The target was a SufBD protein from Bacillota. Its site consisted of two helical stretches and the loop between them, and the binder was a nanobody.

Target sequence: MDRLSDMLDSDNSYIRTRRLTLLAYNAKWDKDYKIDEVIDKYLKHITDVKLITARQCIKLLPIIAKHKPELKSDILSKLHKADISIYEDSMQSLVYKDIQKSLKVIQKS

Starting nanobody: DVQLQASGGGSVQAGGSLRLSCVASQNIDKFINLGWYRQVPGSQRERVALIQLGTTFYAGSVEGRFTISRDNAKNSIYLQMNNLKPEDSAVYYCRAVSGTGYWGQGTQVTVSS

The two are predicted to dock like this:
Amino acid sequence: MDRLSDMLDSDNSYIRTRRLTLLAYNAKWDKDYKIDEVIDKYLKHITDVKLITARQCIKLLPIIAKHKPELKSDILSKLHKADISIYEDSMQSLVYKDIQKSLKVIQKS
Amino acid sequence: DVQLQASGGGSVQAGGSLRLSCVASQNIDKFINLGWYRQVPGSQRERVALIQLGTTFYAGSVEGRFTISRDNAKNSIYLQMNNLKPEDSAVYYCRAVSGTGYWGQGTQVTVSS
């Protein structure tokens, strides 16, 4: 039904990452609330199985929160509740720093 | 290098309680993750409880019965285990992560029916 939703669920991490990126950069023009419709699927990628996809998702969330203030509370909640212990110990600090940076940007906006 | 010393295990009847302690050799403020894991012989170590950035996570099998906590002044993390069941019997390990992961030596918990 919704090709946007299907691409967020793709088995290919490059497809997932590209779709996350495109949605965020089109947030200010989302007149039809397409991002709002798929936000739950979007936010699942905060802890994507692929580290690179998760980090990109986290880094993009401030753009979405800026242009979609009605989603800010849900974004903040999911960032605070992200279980990053699923990643290797050395990688957890990278994801932690990304989360903290995005939280600070969103909370100040 | 960080040392973690786990203690507080023992034998208890089903329905009983135990409190595990883990003392770190350094200030625990720096760790991203502080947690408790358990292992029965022949199985993989499983996560029981985690503190991450002030948020707690629990395995479904222990939620509502176990409580993880920390005391920064004592460089310690704790696991309060209530309403213990025979299937909770395991060696319990504390873990701390800040770029590198550190494990305690473990403390045995044995719950008899």

With each chain numbered sequentially, the site ran from target His80 to Lys97, offering the acids Asp83 and Asp89, the polar Ser85 and Gln92, and the hydrophobic surfaces of Ile84 and Tyr96. All mutations were in the nanobody, whose starting sequence was the initial lead. Every structure and outcome here was a prediction, with no measured affinity behind it.

## Design 1

With Asn33Lys and Gln52Tyr, predicted affinity fell sharply. Asn33 in CDR1 had hydrogen-bonded to target Gln92, and Gln52 in CDR2 to the backbone of target Ala82 and Ile84. The larger replacements may not have fitted, but no reliable pose emerged to show this.

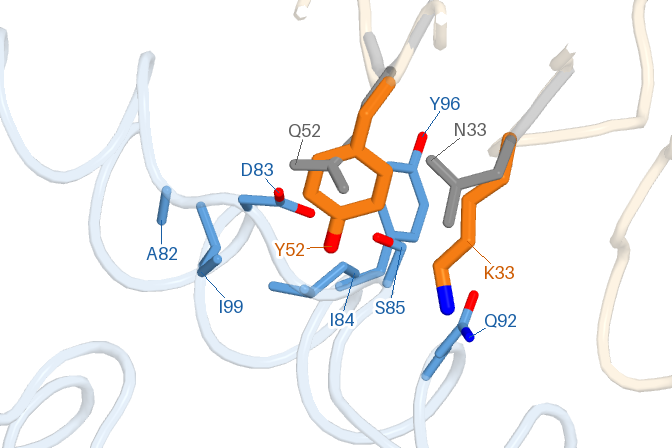
Gln52Tyr and Asn33Lys are overlaid on the earlier pose near target Ala82, Ile84 and Gln92, with old side chains gray, new ones orange and target residues blue. Only one of the repeated predictions is pictured each time, with dashes for its possible hydrogen bonds; the text follows the consensus of the predictions, so the two can differ.

## Design 2

Thr55Gly with Val97Ile came out far behind in the prediction. Thr55 in CDR2 had bonded to the backbone of target His80, while Val97 in CDR3 had rested against target Asp89. The variant's placement was uncertain, and neither mutation could be singled out.

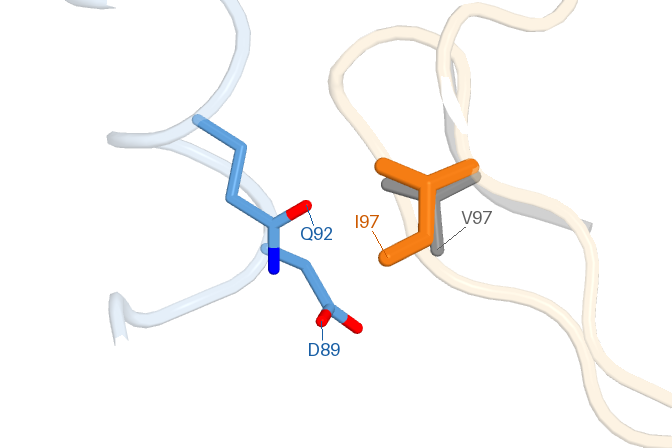
Val97Ile is shown with target Asp89 and Gln92.

## Design 3

Gln52Leu and Gly101Tyr were predicted to diminish binding greatly. Leucine cannot make glutamine's side-chain hydrogen bonds, and tyrosine may have disturbed CDR3 where the Gly101 backbone had bonded to target Asp89. The new contacts remained unresolved.

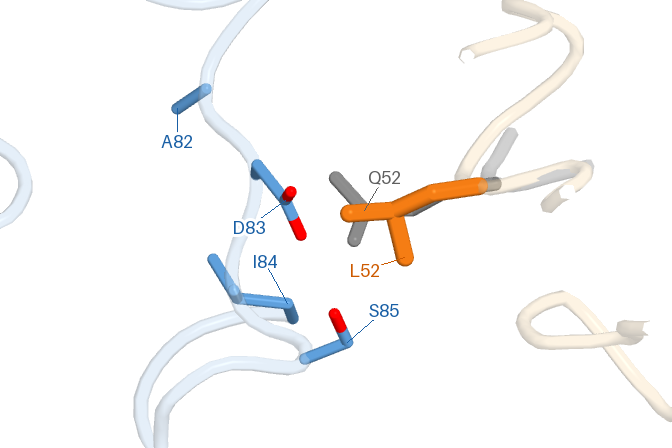
Gln52Leu is laid onto the earlier pose beside target Ala82 through Ser85.

## Design 4

Val97Thr alone sent predicted affinity steeply down, leaving no dependable pose. Threonine is about valine's size but trades a methyl for a hydroxyl, which suggested that the packing against target Asp89 needed a nonpolar surface.

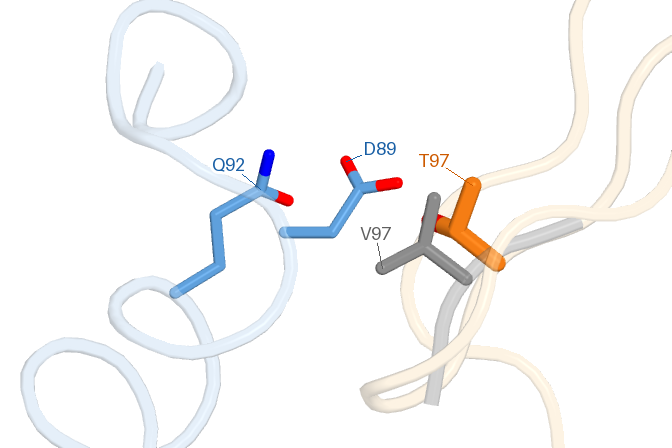
Val97Thr appears beside target Asp89 and Gln92.

## Design 5

Predicted affinity fell with Asn33Val. The binding mode was unclear, but valine lacks the amide that had bonded to target Gln92, a plausible reason for the loss.

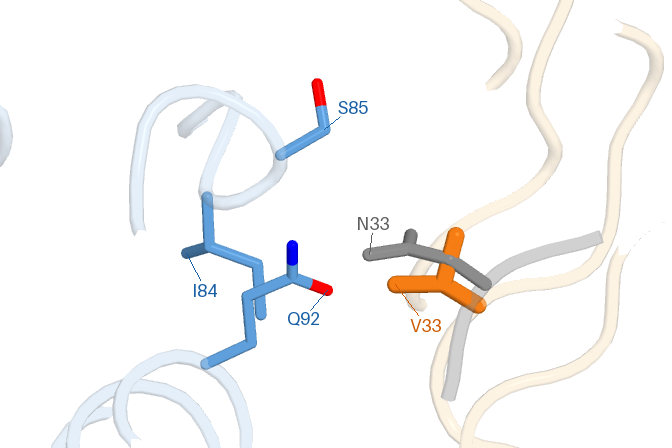
Asn33Val is drawn with target Ile84, Ser85 and Gln92.

## Design 6

Ile32Tyr finished far behind the current lead, still the starting nanobody, in the prediction. Ile32 in CDR1 had nestled against target Ser93 and Tyr96. An aromatic ring may have been too bulky there, although the variant could not be placed reliably.

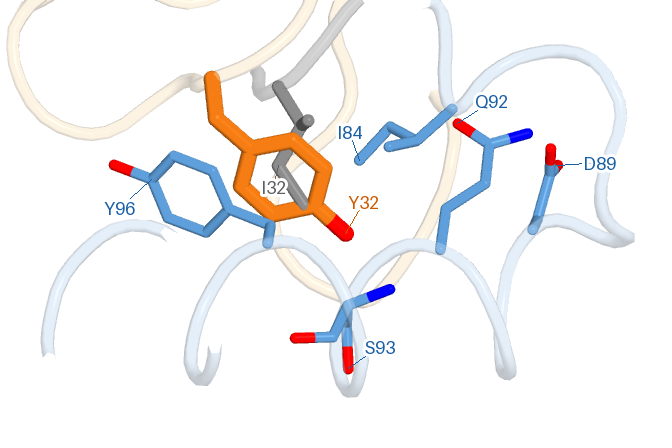
Ile32Tyr is shown near target Gln92, Ser93 and Tyr96.

## Design 7

Predicted affinity rose with Leu53Ala and Thr55Val, and this CDR2 pair joined the current lead. Leu53 had leaned on target Tyr96, and Thr55 had bonded to the backbone of target His80, whereas their replacements only grazed those residues. The contacts did not explain the gain, but the old interactions appeared dispensable.

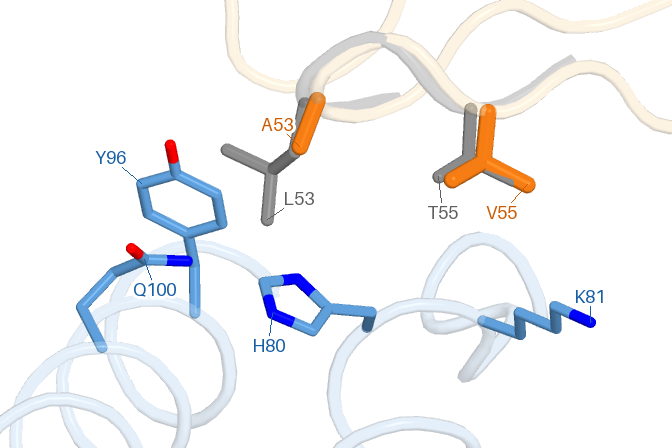
Leu53Ala and Thr55Val appear with target His80, Lys81 and Tyr96.

## Design 8

Ile32Met with Leu50Asn was predicted to diminish binding severely, and no trustworthy pose resulted. Flexible methionine replaced the branched side chain against target Ser93 and Tyr96, while a polar amide replaced the CDR2 leucine against target Ser85. Either could have loosened the fit.

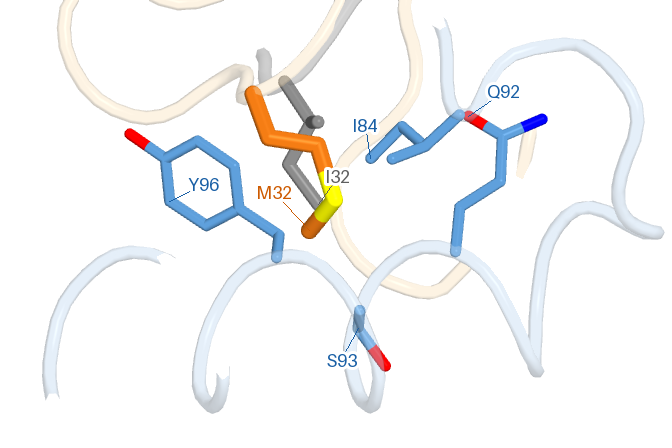
Ile32Met is drawn near target Ser93 and Tyr96.

## Design 9

Leu50Phe and Val55Ile came out behind in the prediction. Phenylalanine extended leucine's contact with target Ser85 to Asp83, while Ile55, like valine, merely brushed target His80. The added contact brought no net benefit, perhaps because the ring crowded a charged group.

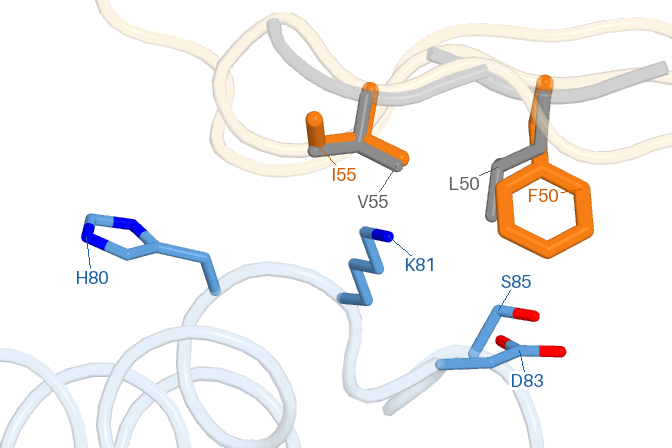
Leu50Phe and Val55Ile are shown with target His80, Asp83 and Ser85.

## Design 10

Arg95His and Gly99Asp, both in CDR3, were predicted to boost binding and were carried forward. His95 hydrogen-bonded to target Asp89 in place of arginine's salt bridge. Asp99 bonded to target Ser93, replacing glycine's backbone link to target Ser90. Nanobody Val97 also gained packing against target Gln92, while Gly101 lost its bond to target Asp89. The loop seemed to have resettled, though neither mutation could claim the credit alone.

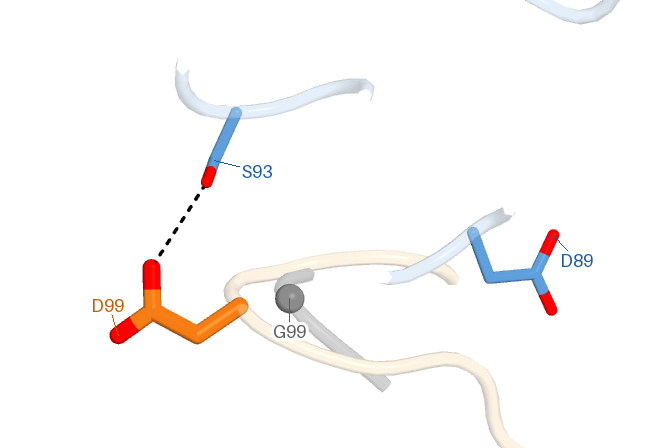
Gly99Asp appears beside target Asp89 and Ser93.

## Design 11

After Val97Tyr and Asp99Asn, predicted affinity fell a long way. Tyrosine may have overfilled valine's space against target Asp89 and Gln92, and asparagine removed the charge from the partner of target Ser93. Without a settled pose, both explanations stayed tentative.

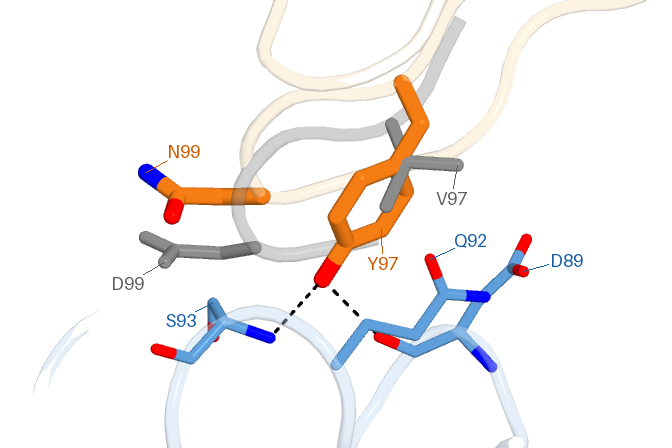
Val97Tyr and Asp99Asn are drawn with target Asp89, Gln92 and Ser93.

## Design 12

Leu50Ala came out ahead in the prediction and entered the current lead. By then leucine only skimmed target Asp83 and Ser85. Alanine made no lasting contact, but nanobody Asn33 gained a hydrogen bond to target Ser85. Trimming one side chain may have made room for its neighbor.

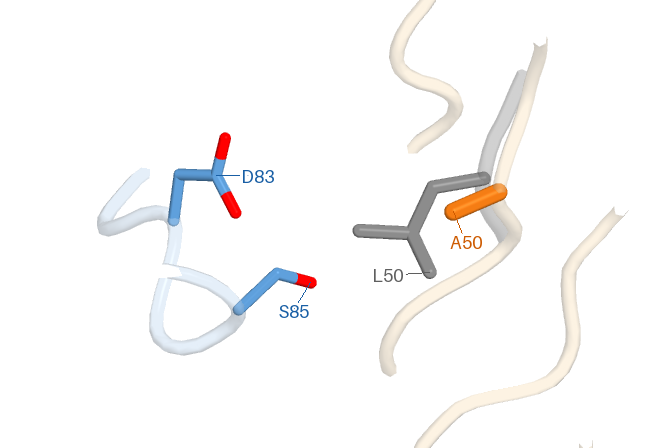
Leu50Ala is shown near target Asp83 and Ser85.

## Design 13

Gln52Arg with Phe57Gly lowered predicted affinity drastically, and the pose became uncertain. Arginine probably matched the backbone of target Ala82 and Ile84 less well than glutamine, while glycine removed the CDR2 ring that had lain against target Asp83.

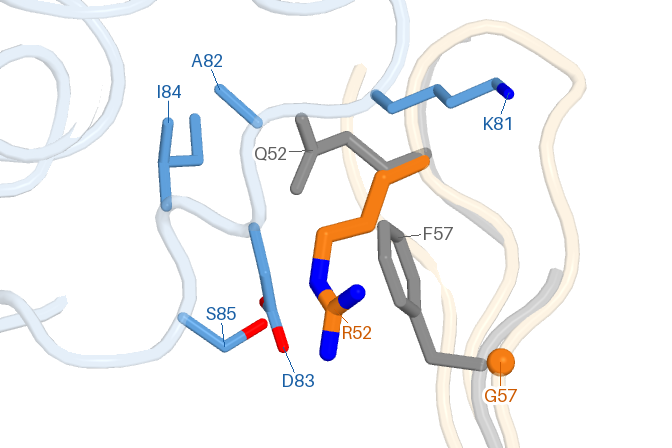
Gln52Arg and Phe57Gly are overlaid on the earlier pose near target Lys81 through Ser85.

## Design 14

The prediction put Phe57Tyr and Gly101His far behind. One added a hydroxyl to the ring beside target Asp83, and the other added a ring where glycine had scarcely reached target Asp89. No credible pose revealed which mattered.

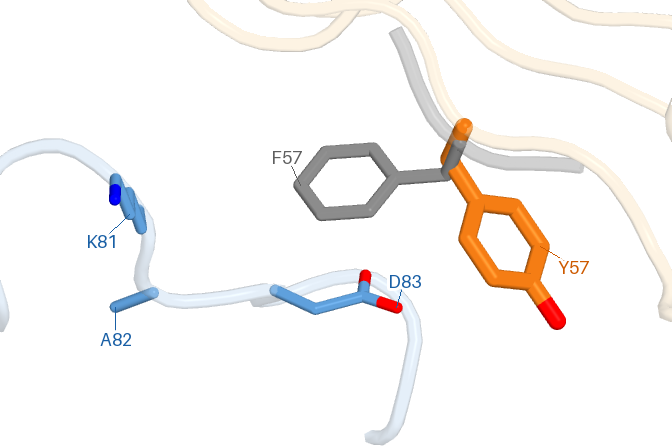
Phe57Tyr is laid onto the earlier pose beside target Lys81, Ala82 and Asp83.

## Design 15

Ala53Thr and Val55Ser left predicted affinity about level and were not kept. Their contacts with target Tyr96 and His80 stayed faint, with serine also brushing target Lys81. Nanobody Gln52 gave up its bond to target Ala82 and its packing against Ile84 for bonds to target Asp83 and Ser85, while nanobody Ile32 picked up target Ile84. These exchanges may have cancelled out.

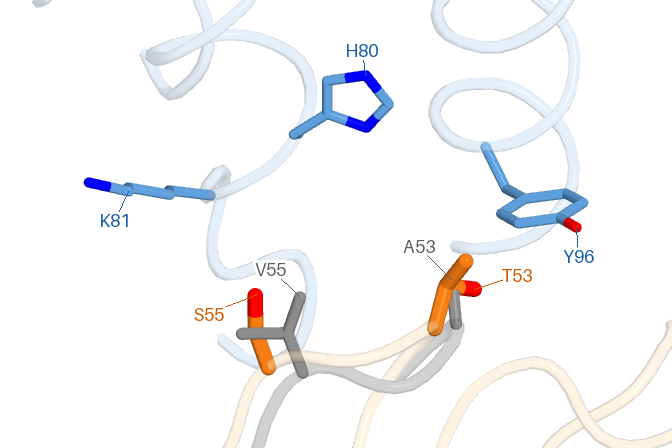
Val55Ser and Ala53Thr appear with target His80, Lys81 and Tyr96.

## Design 16

Gln52Arg and Val97Gly were predicted to diminish binding heavily. They removed the amide that had held the target loop's backbone and the side chain that had met target Asp89 and Gln92. Either loss might explain why no clear pose emerged.

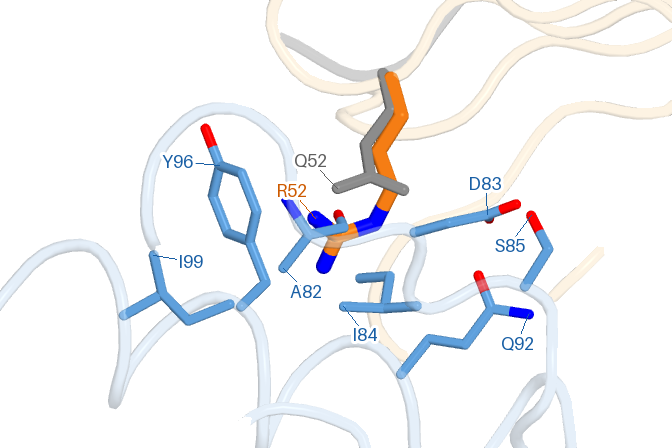
Gln52Arg is superimposed on the earlier pose near target Ala82, Ile84 and Tyr96.

## Design 17

Predicted affinity plunged with Asn33Ser and Val97Phe. Serine may have been too short to bridge target Ser85 and Gln92 as asparagine had, and phenylalanine too large for valine's place against target Asp89 and Gln92. The geometry remained undetermined.

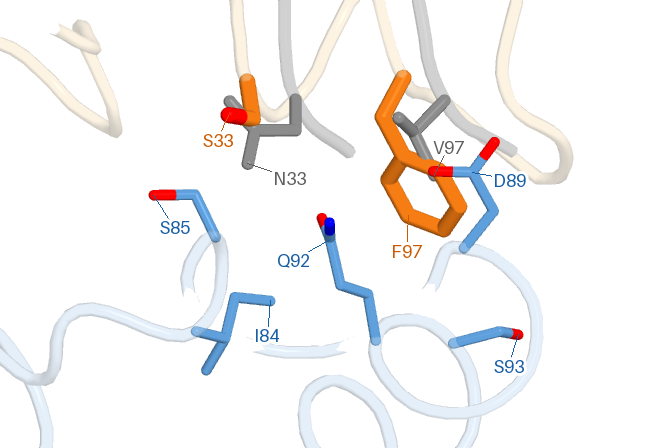
Val97Phe and Asn33Ser are drawn with target Ser85, Asp89 and Gln92.

## Design 18

Gly101Phe came out far behind in the prediction, with no convincing pose. Glycine had only lightly touched target Asp89, so its value probably lay in its small size or backbone freedom. That also fitted the designs carrying tyrosine or histidine here.

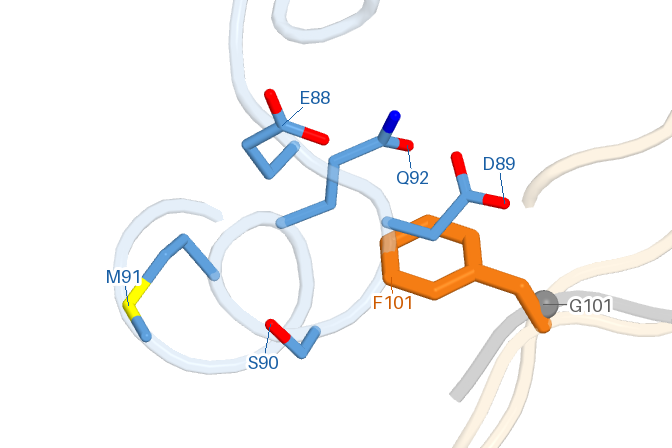
Gly101Phe is overlaid on the earlier pose beside target Glu88 through Gln92.

## What the target wanted

The best overall was design 12, carrying Leu50Ala, Leu53Ala, Thr55Val, Arg95His and Gly99Asp. It came out far ahead of the starting nanobody in the prediction, with moderate confidence in its modelled interface.

Final nanobody: DVQLQASGGGSVQAGGSLRLSCVASQNIDKFINLGWYRQVPGSQRERVAAIQAGVTFYAGSVEGRFTISRDNAKNSIYLQMNNLKPEDSAVYYCHAVSDTGYWGQGTQVTVSS

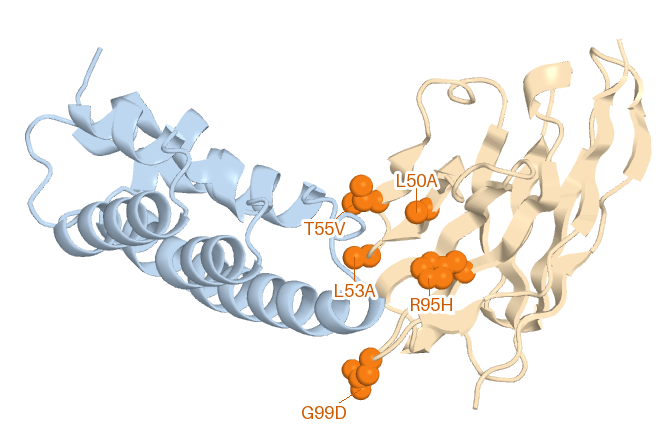
The final complex shows the target in pale blue and the nanobody in pale orange, with mutated side chains as orange spheres.

Along the target loop, the predictions favored polar partners: nanobody Gln52 for the backbone of target Ala82 and Ile84, Asn33 for target Ser85 and Gln92, and the never-mutated framework Arg47, which formed a salt bridge with target Asp83. For packing, they favored the nanobody's branched Ile32 against target Gln92, Ser93 and Tyr96, aromatic Phe57 against target Asp83, and compact, nonpolar Val97 against target Asp89 and Gln92. The evidence for Gln52 and Phe57 came only from paired mutations.

Elsewhere in the nanobody, they preferred a small residue at 50, alanine and valine together at 53 and 55, and His95, bonded to target Asp89, together with Asp99. They disfavored rings at 32 and 101, loss of the amide at 33, and every replacement tried at 97, even one of similar size.